Client: Which surface of the target does this binder cover?

Consultant: Mostly loops, plus a little strand and helix, on a NusG-like N-terminal domain-containing protein from Bacteroidales. The 91-residue minibinder lays its first two helices around a tyrosine flanked by arginines. Every structure and change in binding here is computed, not measured.

Client: The target sequence is: MEAEKDTEKESEIWYAMRATYRREPDAMRLLEKENLGCFVPMQYKISIKKGKKIRVLVPVVHNLLFVHARPSELKRIKSQVAYLQYITDTRSGQKIIIPDNEMQRFIAVAGSYSDHLLYFQPDELNLSKGTKVRITGGDFEGQEGIFLKVKGSRDRRVVIAIQGVIAVAMATIHPNLIEVIK

The starting binder is: SKKELRRKKSRVGNMVYDVGEQVLDILPEDDAKEIIKVFEKVNDAIDDGEFDKKKIIKLIKKIIKLMRKFGDEDLEKLIKKLKKIIKLIKE

In silico complex, binder last:
Amino acid sequence: MEAEKDTEKESEIWYAMRATYRREPDAMRLLEKENLGCFVPMQYKISIKKGKKIRVLVPVVHNLLFVHARPSELKRIKSQVAYLQYITDTRSGQKIIIPDNEMQRFIAVAGSYSDHLLYFQPDELNLSKGTKVRITGGDFEGQEGIFLKVKGSRDRRVVIAIQGVIAVAMATIHPNLIEVIK
Amino acid sequence: SKKELRRKKSRVGNMVYDVGEQVLDILPEDDAKEIIKVFEKVNDAIDDGEFDKKKIIKLIKKIIKLMRKFGDEDLEKLIKKLKKIIKLIKE
């Protein structure tokens, strides 16, 4: 352990977190106030309010948020409120931490909030049955993912996953724009 | 057995969270308010502190007592789940 005294230099890390019991707005407001990075997977949905159809942006997964923060700072902030919880891998019990490049790839797709995206829980897909690919053209050129058949789509899709948390399947991409990588 | 303790904390924490969410599906917000505050204390005690079995079990028993006041059949199913969680904690 190399401890810098009053200026301990920690890298910011992406955590998967819960805002428990419907407290997402409170959690997002707290994180914004503390200037911590935050991403919540959302998707446009059609809602009817007072007889009118409106498009509303809703979380894809109840209570899920990703937080970009120094570990010690997040621990301190979390101790101030009862509703912010780390998500852990039930097999190891360890906190789920996402590498920056993996999180950036997920945000690049999920951040569009497109209703053409399909989302899956960890146990809904077997990514080992898919093929690693790179997209060579179009809106998602340069993105990498796993190409496989998914429920809810006629065609195979390119999937980007945060292991143990969530996966997003892109809209169908023409096969000529997909390159197999090993 | 630190690895086993971490896995147990994660499993217990998830089970408690799931029950608390189901309470919100059954009870109106105003009726659930007090119960949810205790669920938050249980989750916090599991997440941040030592796994103080006595403290956590006491809090879960308080949740059970509060839920029984409603005499609701669906809540009784959740009470059975909470009792199973207590057994898991004691193991």

Mutations are in the binder, and each design builds on the best so far, the parent sequence. Assuming E21Y+F39L were built, would it beat the parent at binding?

Consultant: Probably not; it is predicted to fall far short. In the parent, binder E21 forms a salt bridge with target R22 and hydrogen bonds with target N63 and the Y21 backbone, while binder F39 rests against that tyrosine. The design has no reliable pose, so blaming the lost charge is only an inference.

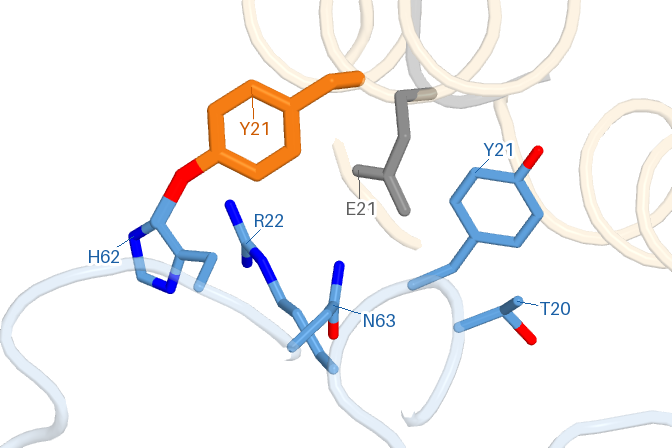
E21Y is shown with the old side chain gray, the new one orange, and target residues including Y21, R22 and N63 blue. Only one of the repeated predictions is pictured each time, with dashes for its possible hydrogen bonds; the text goes by what most predictions agree on, which may be fewer bonds.

Client: With E21A+I36M, is binding tightened or loosened?

Consultant: Loosened, by the look of the prediction. Methionine keeps position 36 against target Y21, but alanine only grazes that residue and gives up the salt bridge and hydrogen bonds. The missing acid is the likelier cause.

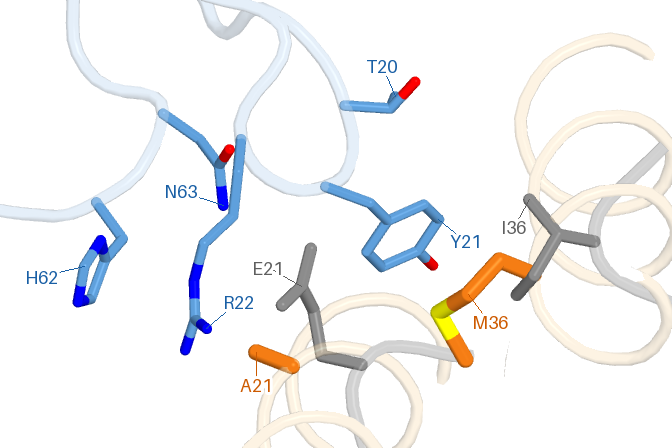
E21A+I36M is shown beside target Y21, R22 and N63.

Client: Is binding impaired by L24K+E40D?

Consultant: Yes, predicted binding is badly impaired. The parent's L24 lies against target Y21 and R22, and its E40 touches target Y21 and A82 while pairing with R23. No dependable pose emerges. Lysine may repel target R22, though the shorter acid could also contribute.

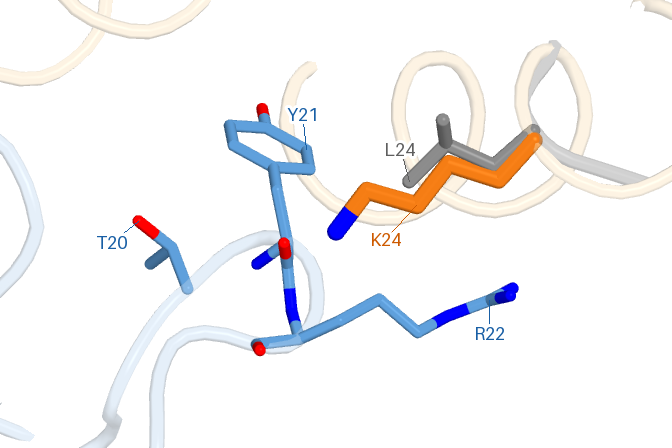
L24K is overlaid on the parent's pose near target T20, Y21 and R22.

Client: Does R7Q+Y17F reduce the binder's affinity?

Consultant: No, predicted affinity increases, and this becomes the parent sequence. Glutamine keeps the hydrogen bond to the backbone of target R91. Phenylalanine still covers target R18, T20 and Y21, and now presses against N63 instead of hydrogen bonding to it. The hydroxyl seems dispensable, but neither of these helix 1 mutations can take sole credit.

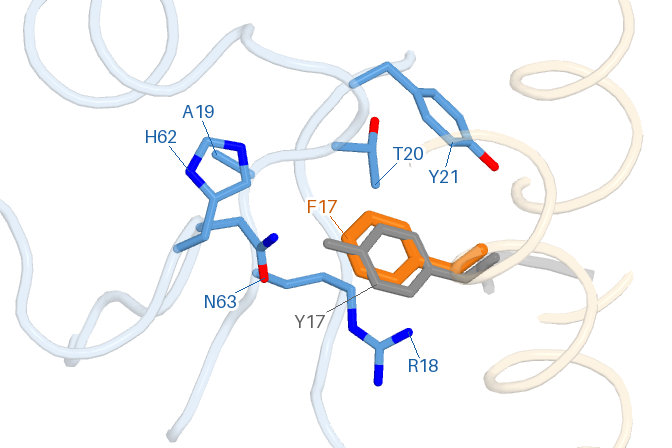
Y17F is shown among target R18, T20, Y21 and N63.

Client: In your view, is S10T+F17R+D47I a gain or a loss for binding?

Consultant: A large predicted loss, with no trustworthy pose. In the parent, binder S10 hydrogen bonds to target T88, and binder D47 pairs with target K78. Isoleucine cannot make that salt bridge, and F17R swaps a ring for a positive charge beside target R18. Any of the three could hurt.

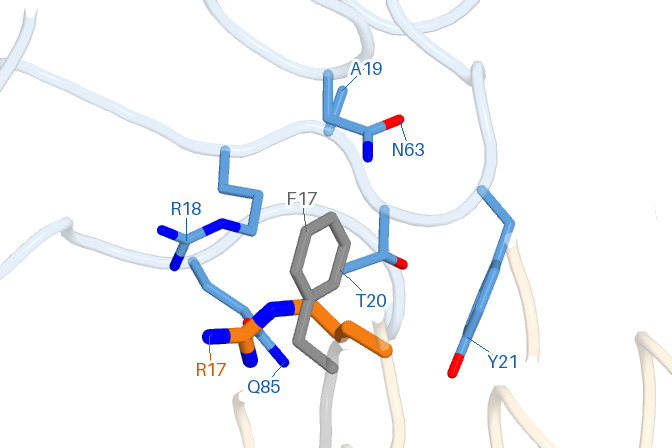
F17R is shown near target R18, T20, Y21 and N63.

Client: Is Q7Y+N43A an upgrade over the parent sequence?

Consultant: No, it's a steep predicted downgrade. Tyrosine leans on target T90 but loses the bond to the R91 backbone. On helix 2, alanine loses the hydrogen bond to target Y21 and scarcely reaches Q85. Both mutations remove hydrogen-bonding amides, which may explain the drop.

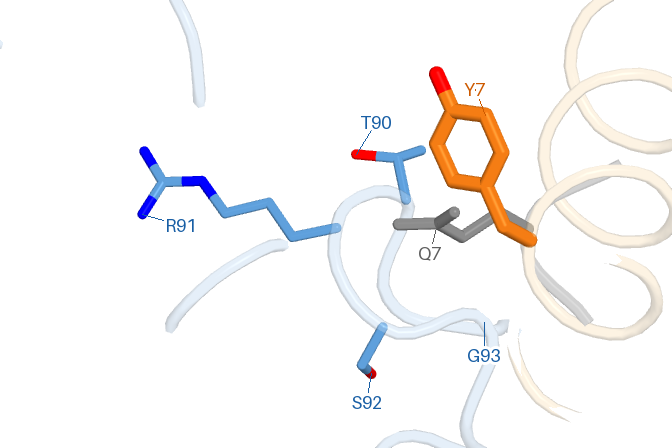
Q7Y is shown beside target T90, R91 and S92.

Client: If Q7N+F39L were built, would it outdo the parent?

Consultant: Probably not; they're predicted to be even, so the parent stays. Asparagine bonds to the backbone of target T90 and R91, and leucine takes over phenylalanine's contact with target Y21. Position 39 apparently needs no ring, which points toward E21Y in the earlier pairing with F39L.

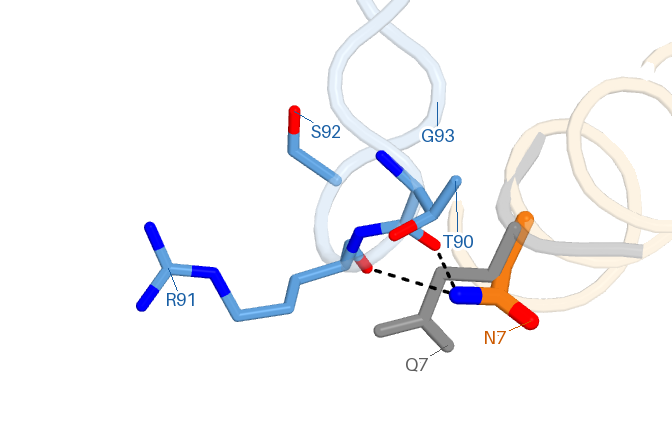
Q7N is shown beside target T90, R91 and S92.

Client: Does R6S+D25E+I36W tighten or loosen binding?

Consultant: It loosens it greatly in the prediction. Serine keeps contact with target G93 but loses Q94 and the bond to the S92 backbone. Glutamate, despite its matching charge, drops the salt bridge that binder D25 makes with target R22. Tryptophan still meets target Y21. Reach may matter as much as charge, though the effects can't be separated.

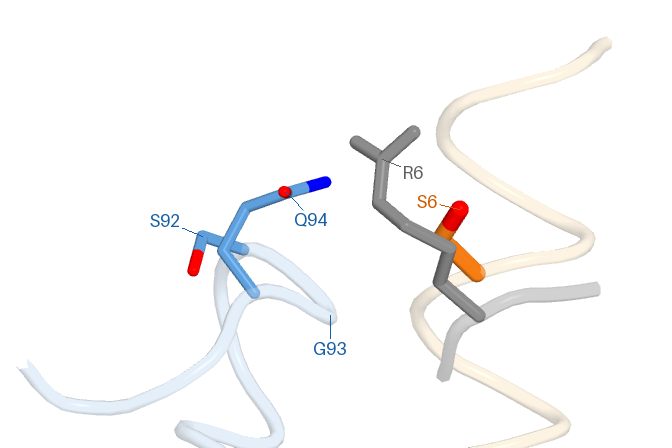
R6S is shown near target S92, G93 and Q94.

Client: Does E21D+D48E impair binding?

Consultant: Not at all; predicted binding is enhanced, and both mutations carry forward. Binder D21 keeps the salt bridge and backbone hydrogen bond with target R22, gives up target Y21 and H62, and bonds to N63. In a binder loop, E48 loses the pairing with target K78. The shorter acid plausibly fits better between target R22 and N63, but it isn't tested alone.

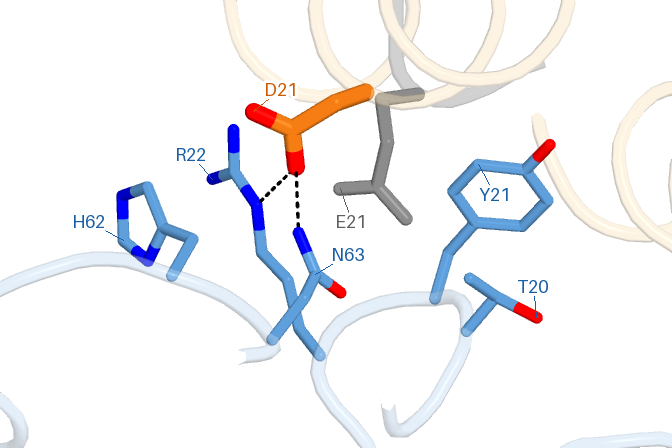
E21D is shown among target Y21, R22, H62 and N63.

Client: Does Q7R+E40L lower affinity?

Consultant: No, computed affinity seems steady, and the parent stays. Arginine makes the same contacts as glutamine with target R91 and S92. Leucine extends position 40's contact from target A82 to Y21 and Y83, while binder S10 slips off target T90. The extra nonpolar contact brings no net benefit here.

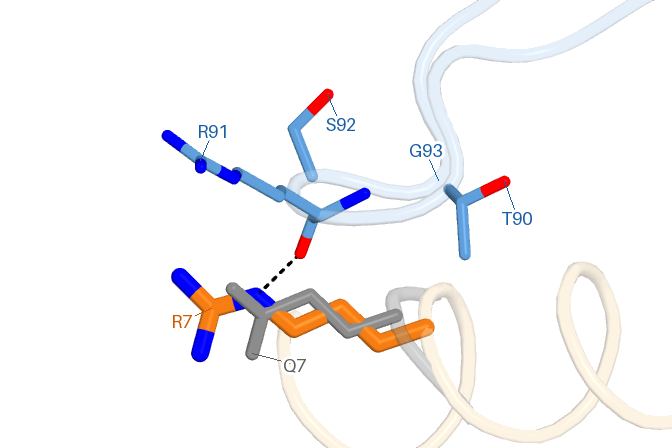
Q7R is shown beside target R91 and S92.

Client: Would you call Q7R+L88K a gain or a loss?

Consultant: Seemingly neither; the prediction is a wash, so it isn't kept. Position 7 again holds its contacts, perhaps because either side chain can offer the target backbone a hydrogen bond. Binder position 88, on helix 4, has no lasting target contact before or after.

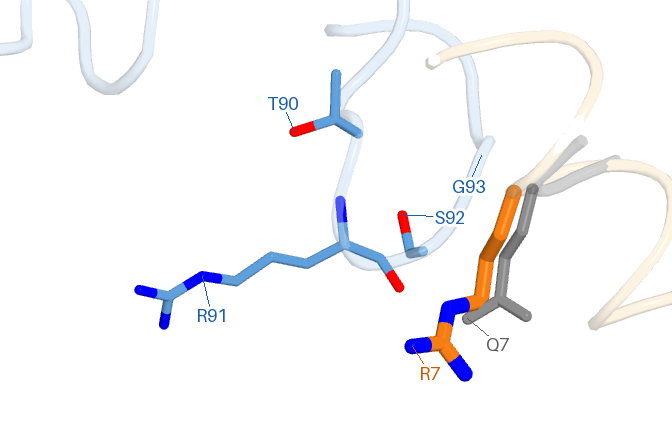
Q7R is shown along the target loop from T90 to G93.

Client: Is N14Q+D21Y+I36F an upgrade for binding?

Consultant: No, it's modelled as a major downgrade. Glutamine preserves the hydrogen bond to target R18, and phenylalanine stays against target Y21. The new tyrosine touches target Y21, H62 and N63, but target R22 loses its salt bridges to both binder positions 21 and 25. Added packing seems a poor substitute for that charge pairing.

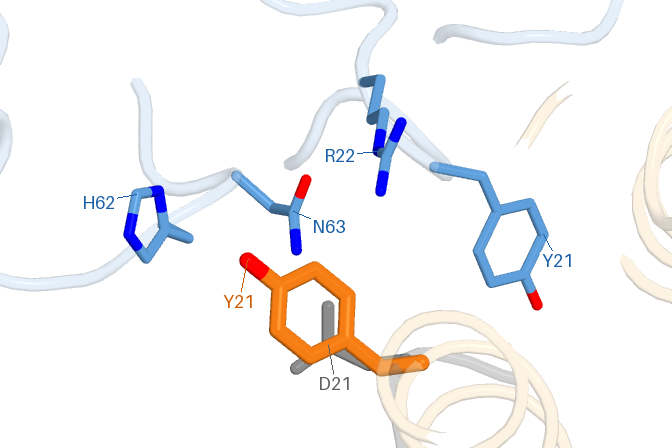
D21Y is shown among target Y21, R22, H62 and N63.

Client: Supposing R6I+F39M were made, would it bind better than the parent sequence?

Consultant: Probably not; it's expected to fall far short. Isoleucine touches target G93 but not Q94, methionine stays on target Y21, and binder S10 loses target T90. Binder E40 and N43 actually gain contact with target Y21, so the contacts don't explain so large a drop.

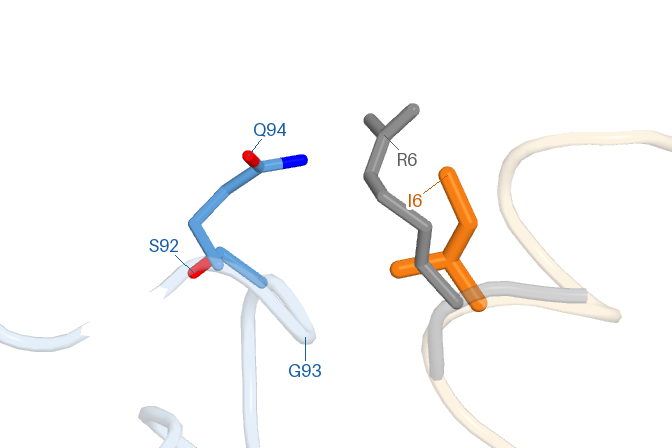
R6I is shown near target S92, G93 and Q94.

Client: With S10F+L24F+N43E, is binding tighter or looser?

Consultant: Much looser, as predicted, and the binder's placement is uncertain. In the parent, binder S10 bonds to target T88, binder L24 sits against target Y21 and R22, and binder N43 bonds to target T20. The two rings may crowd the interface, or the new charge may fit poorly.

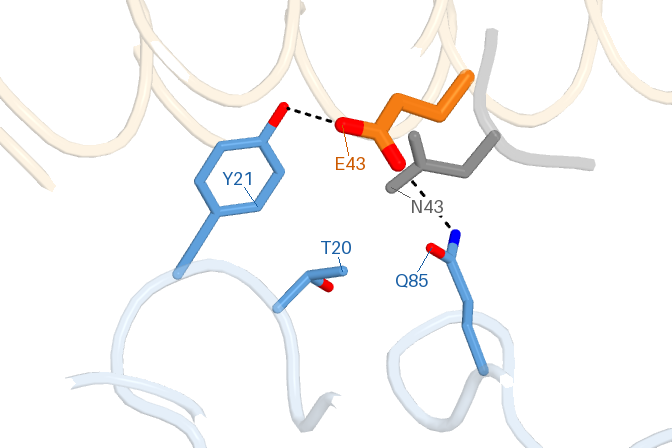
N43E is shown near target T20, Y21 and Q85.

Client: Is binding harmed by R6L+F17V?

Consultant: No, it's predicted to be preserved, though the parent stays. Leucine keeps only target G93, and valine keeps target R18 and T20 while losing Y21 and N63. New contacts may compensate, including binder S10 with the target T88 backbone and binder D21 with target H62. So losing binder R6 is not always costly.

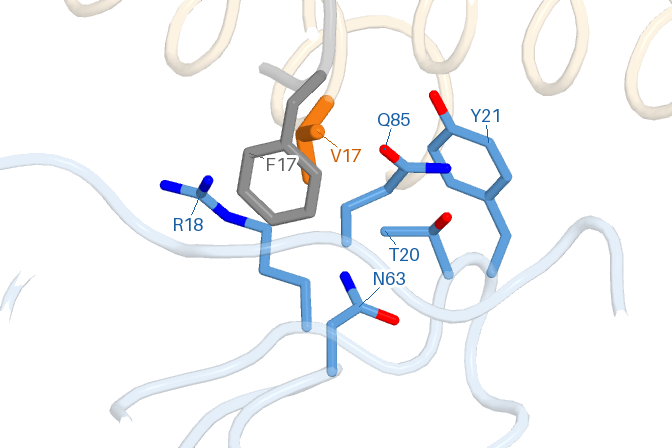
F17V is shown among target R18, T20, Y21 and N63.

Client: Does R6K+G20A reduce affinity?

Consultant: Yes, computed affinity decreases sharply. Lysine loses target Q94, but so does the tolerated leucine. That casts suspicion on position 20 in helix 1, where glycine just brushes target Y21 and alanine presses on it. Even a methyl group may crowd that tyrosine.

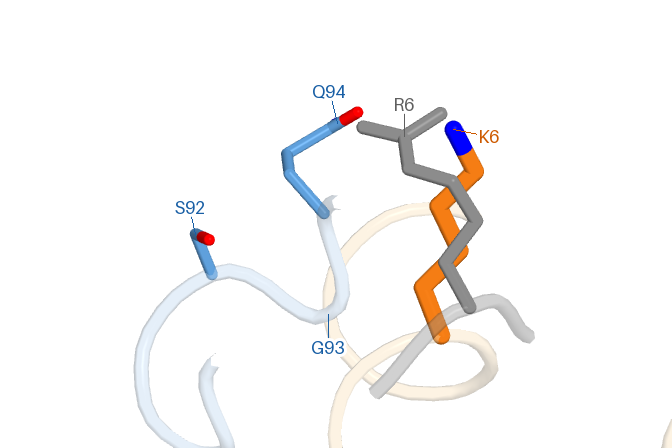
R6K is shown near target S92, G93 and Q94.

Client: Do you see F17Y+G20K as a gain or a loss?

Consultant: A heavy predicted loss, without a credible pose. F17Y restores the starting residue, which fits against target R18, T20 and Y21 in the original complex. The likelier problem is a long, charged lysine where glycine leaves room for target Y21.

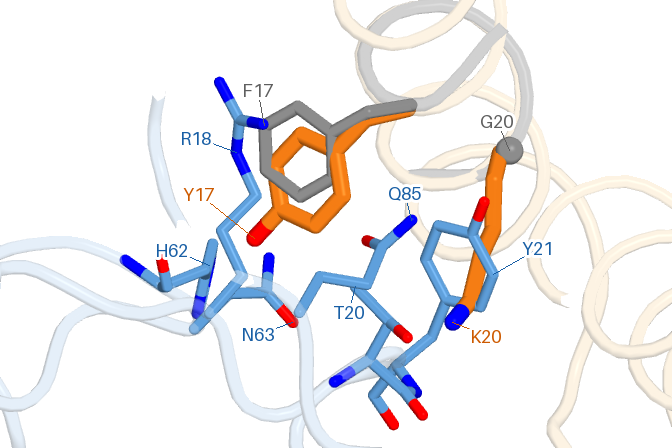
F17Y+G20K is overlaid on the parent's pose near target R18, T20, Y21 and N63.

Client: Is E40L+D44V+I89V an upgrade over the parent sequence?

Consultant: Yes, it's a predicted upgrade, and all three are kept. Leucine adds target Y21 and Y83 to its position's contact with A82, and valine settles against A82, which aspartate hardly reaches. Binder N43 gains a bond to the target A82 backbone, while position 89 on helix 4 makes no stable target contact. Since E40L with Q7R only draws level, the neighboring nonpolar side chains may work together, although I89V could contribute.

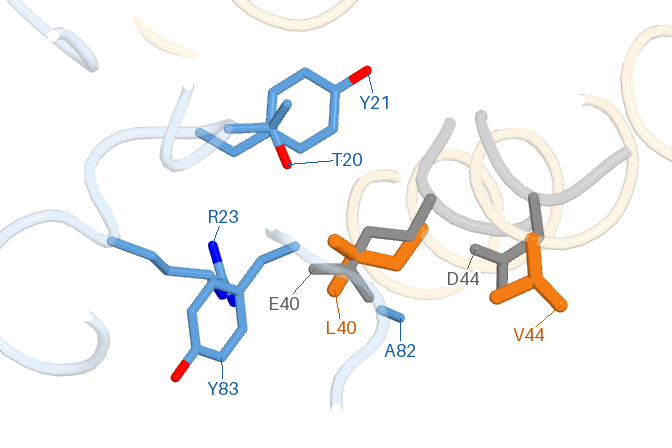
E40L+D44V is shown beside target Y21, A82 and Y83.

Client: Which design is best overall?

Consultant: The one carrying R7Q+Y17F+E21D+E40L+D44V+D48E+I89V. It is predicted to bind far better than the start, with a confidently modelled interface.

Its sequence is: SKKELRQKKSRVGNMVFDVGDQVLDILPEDDAKEIIKVFLKVNVAIDEGEFDKKKIIKLIKKIIKLMRKFGDEDLEKLIKKLKKIIKLVKE

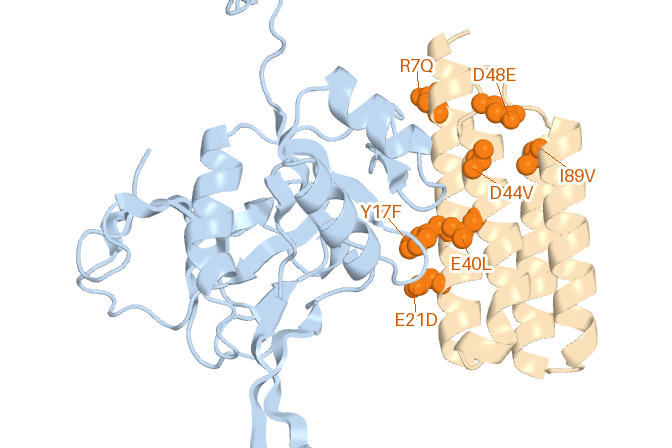
The whole final complex is shown with the target pale blue, the binder pale orange, and side chains that differ from the start as orange spheres.

Client: What does this target want from a binder?

Consultant: The predictions favor nonpolar side chains around target Y21, supplied by binder F17, L24, I36, F39 and L40, with G20 leaving room. Binder L40 and V44 extend that surface over target A82. They also favor acids facing target R22, best seen with aspartates at binder positions 21 and 25, and the best design keeps D47 paired with target K78.

Around these, the favored side chains make hydrogen bonds: binder S10 to target T88, binder N14 to target R18, and binder N43 to target T20, Q85 and the A82 backbone. At position 7, glutamine, asparagine or arginine can each reach the target R91 backbone.

The predictions argue against removing the acid at 21, enlarging G20, replacing N43, or placing positive charge at 17 or 24 near the target's arginines. Replacing binder R6 usually accompanies a loss, though not always. Because every design combines mutations, these preferences remain inferences.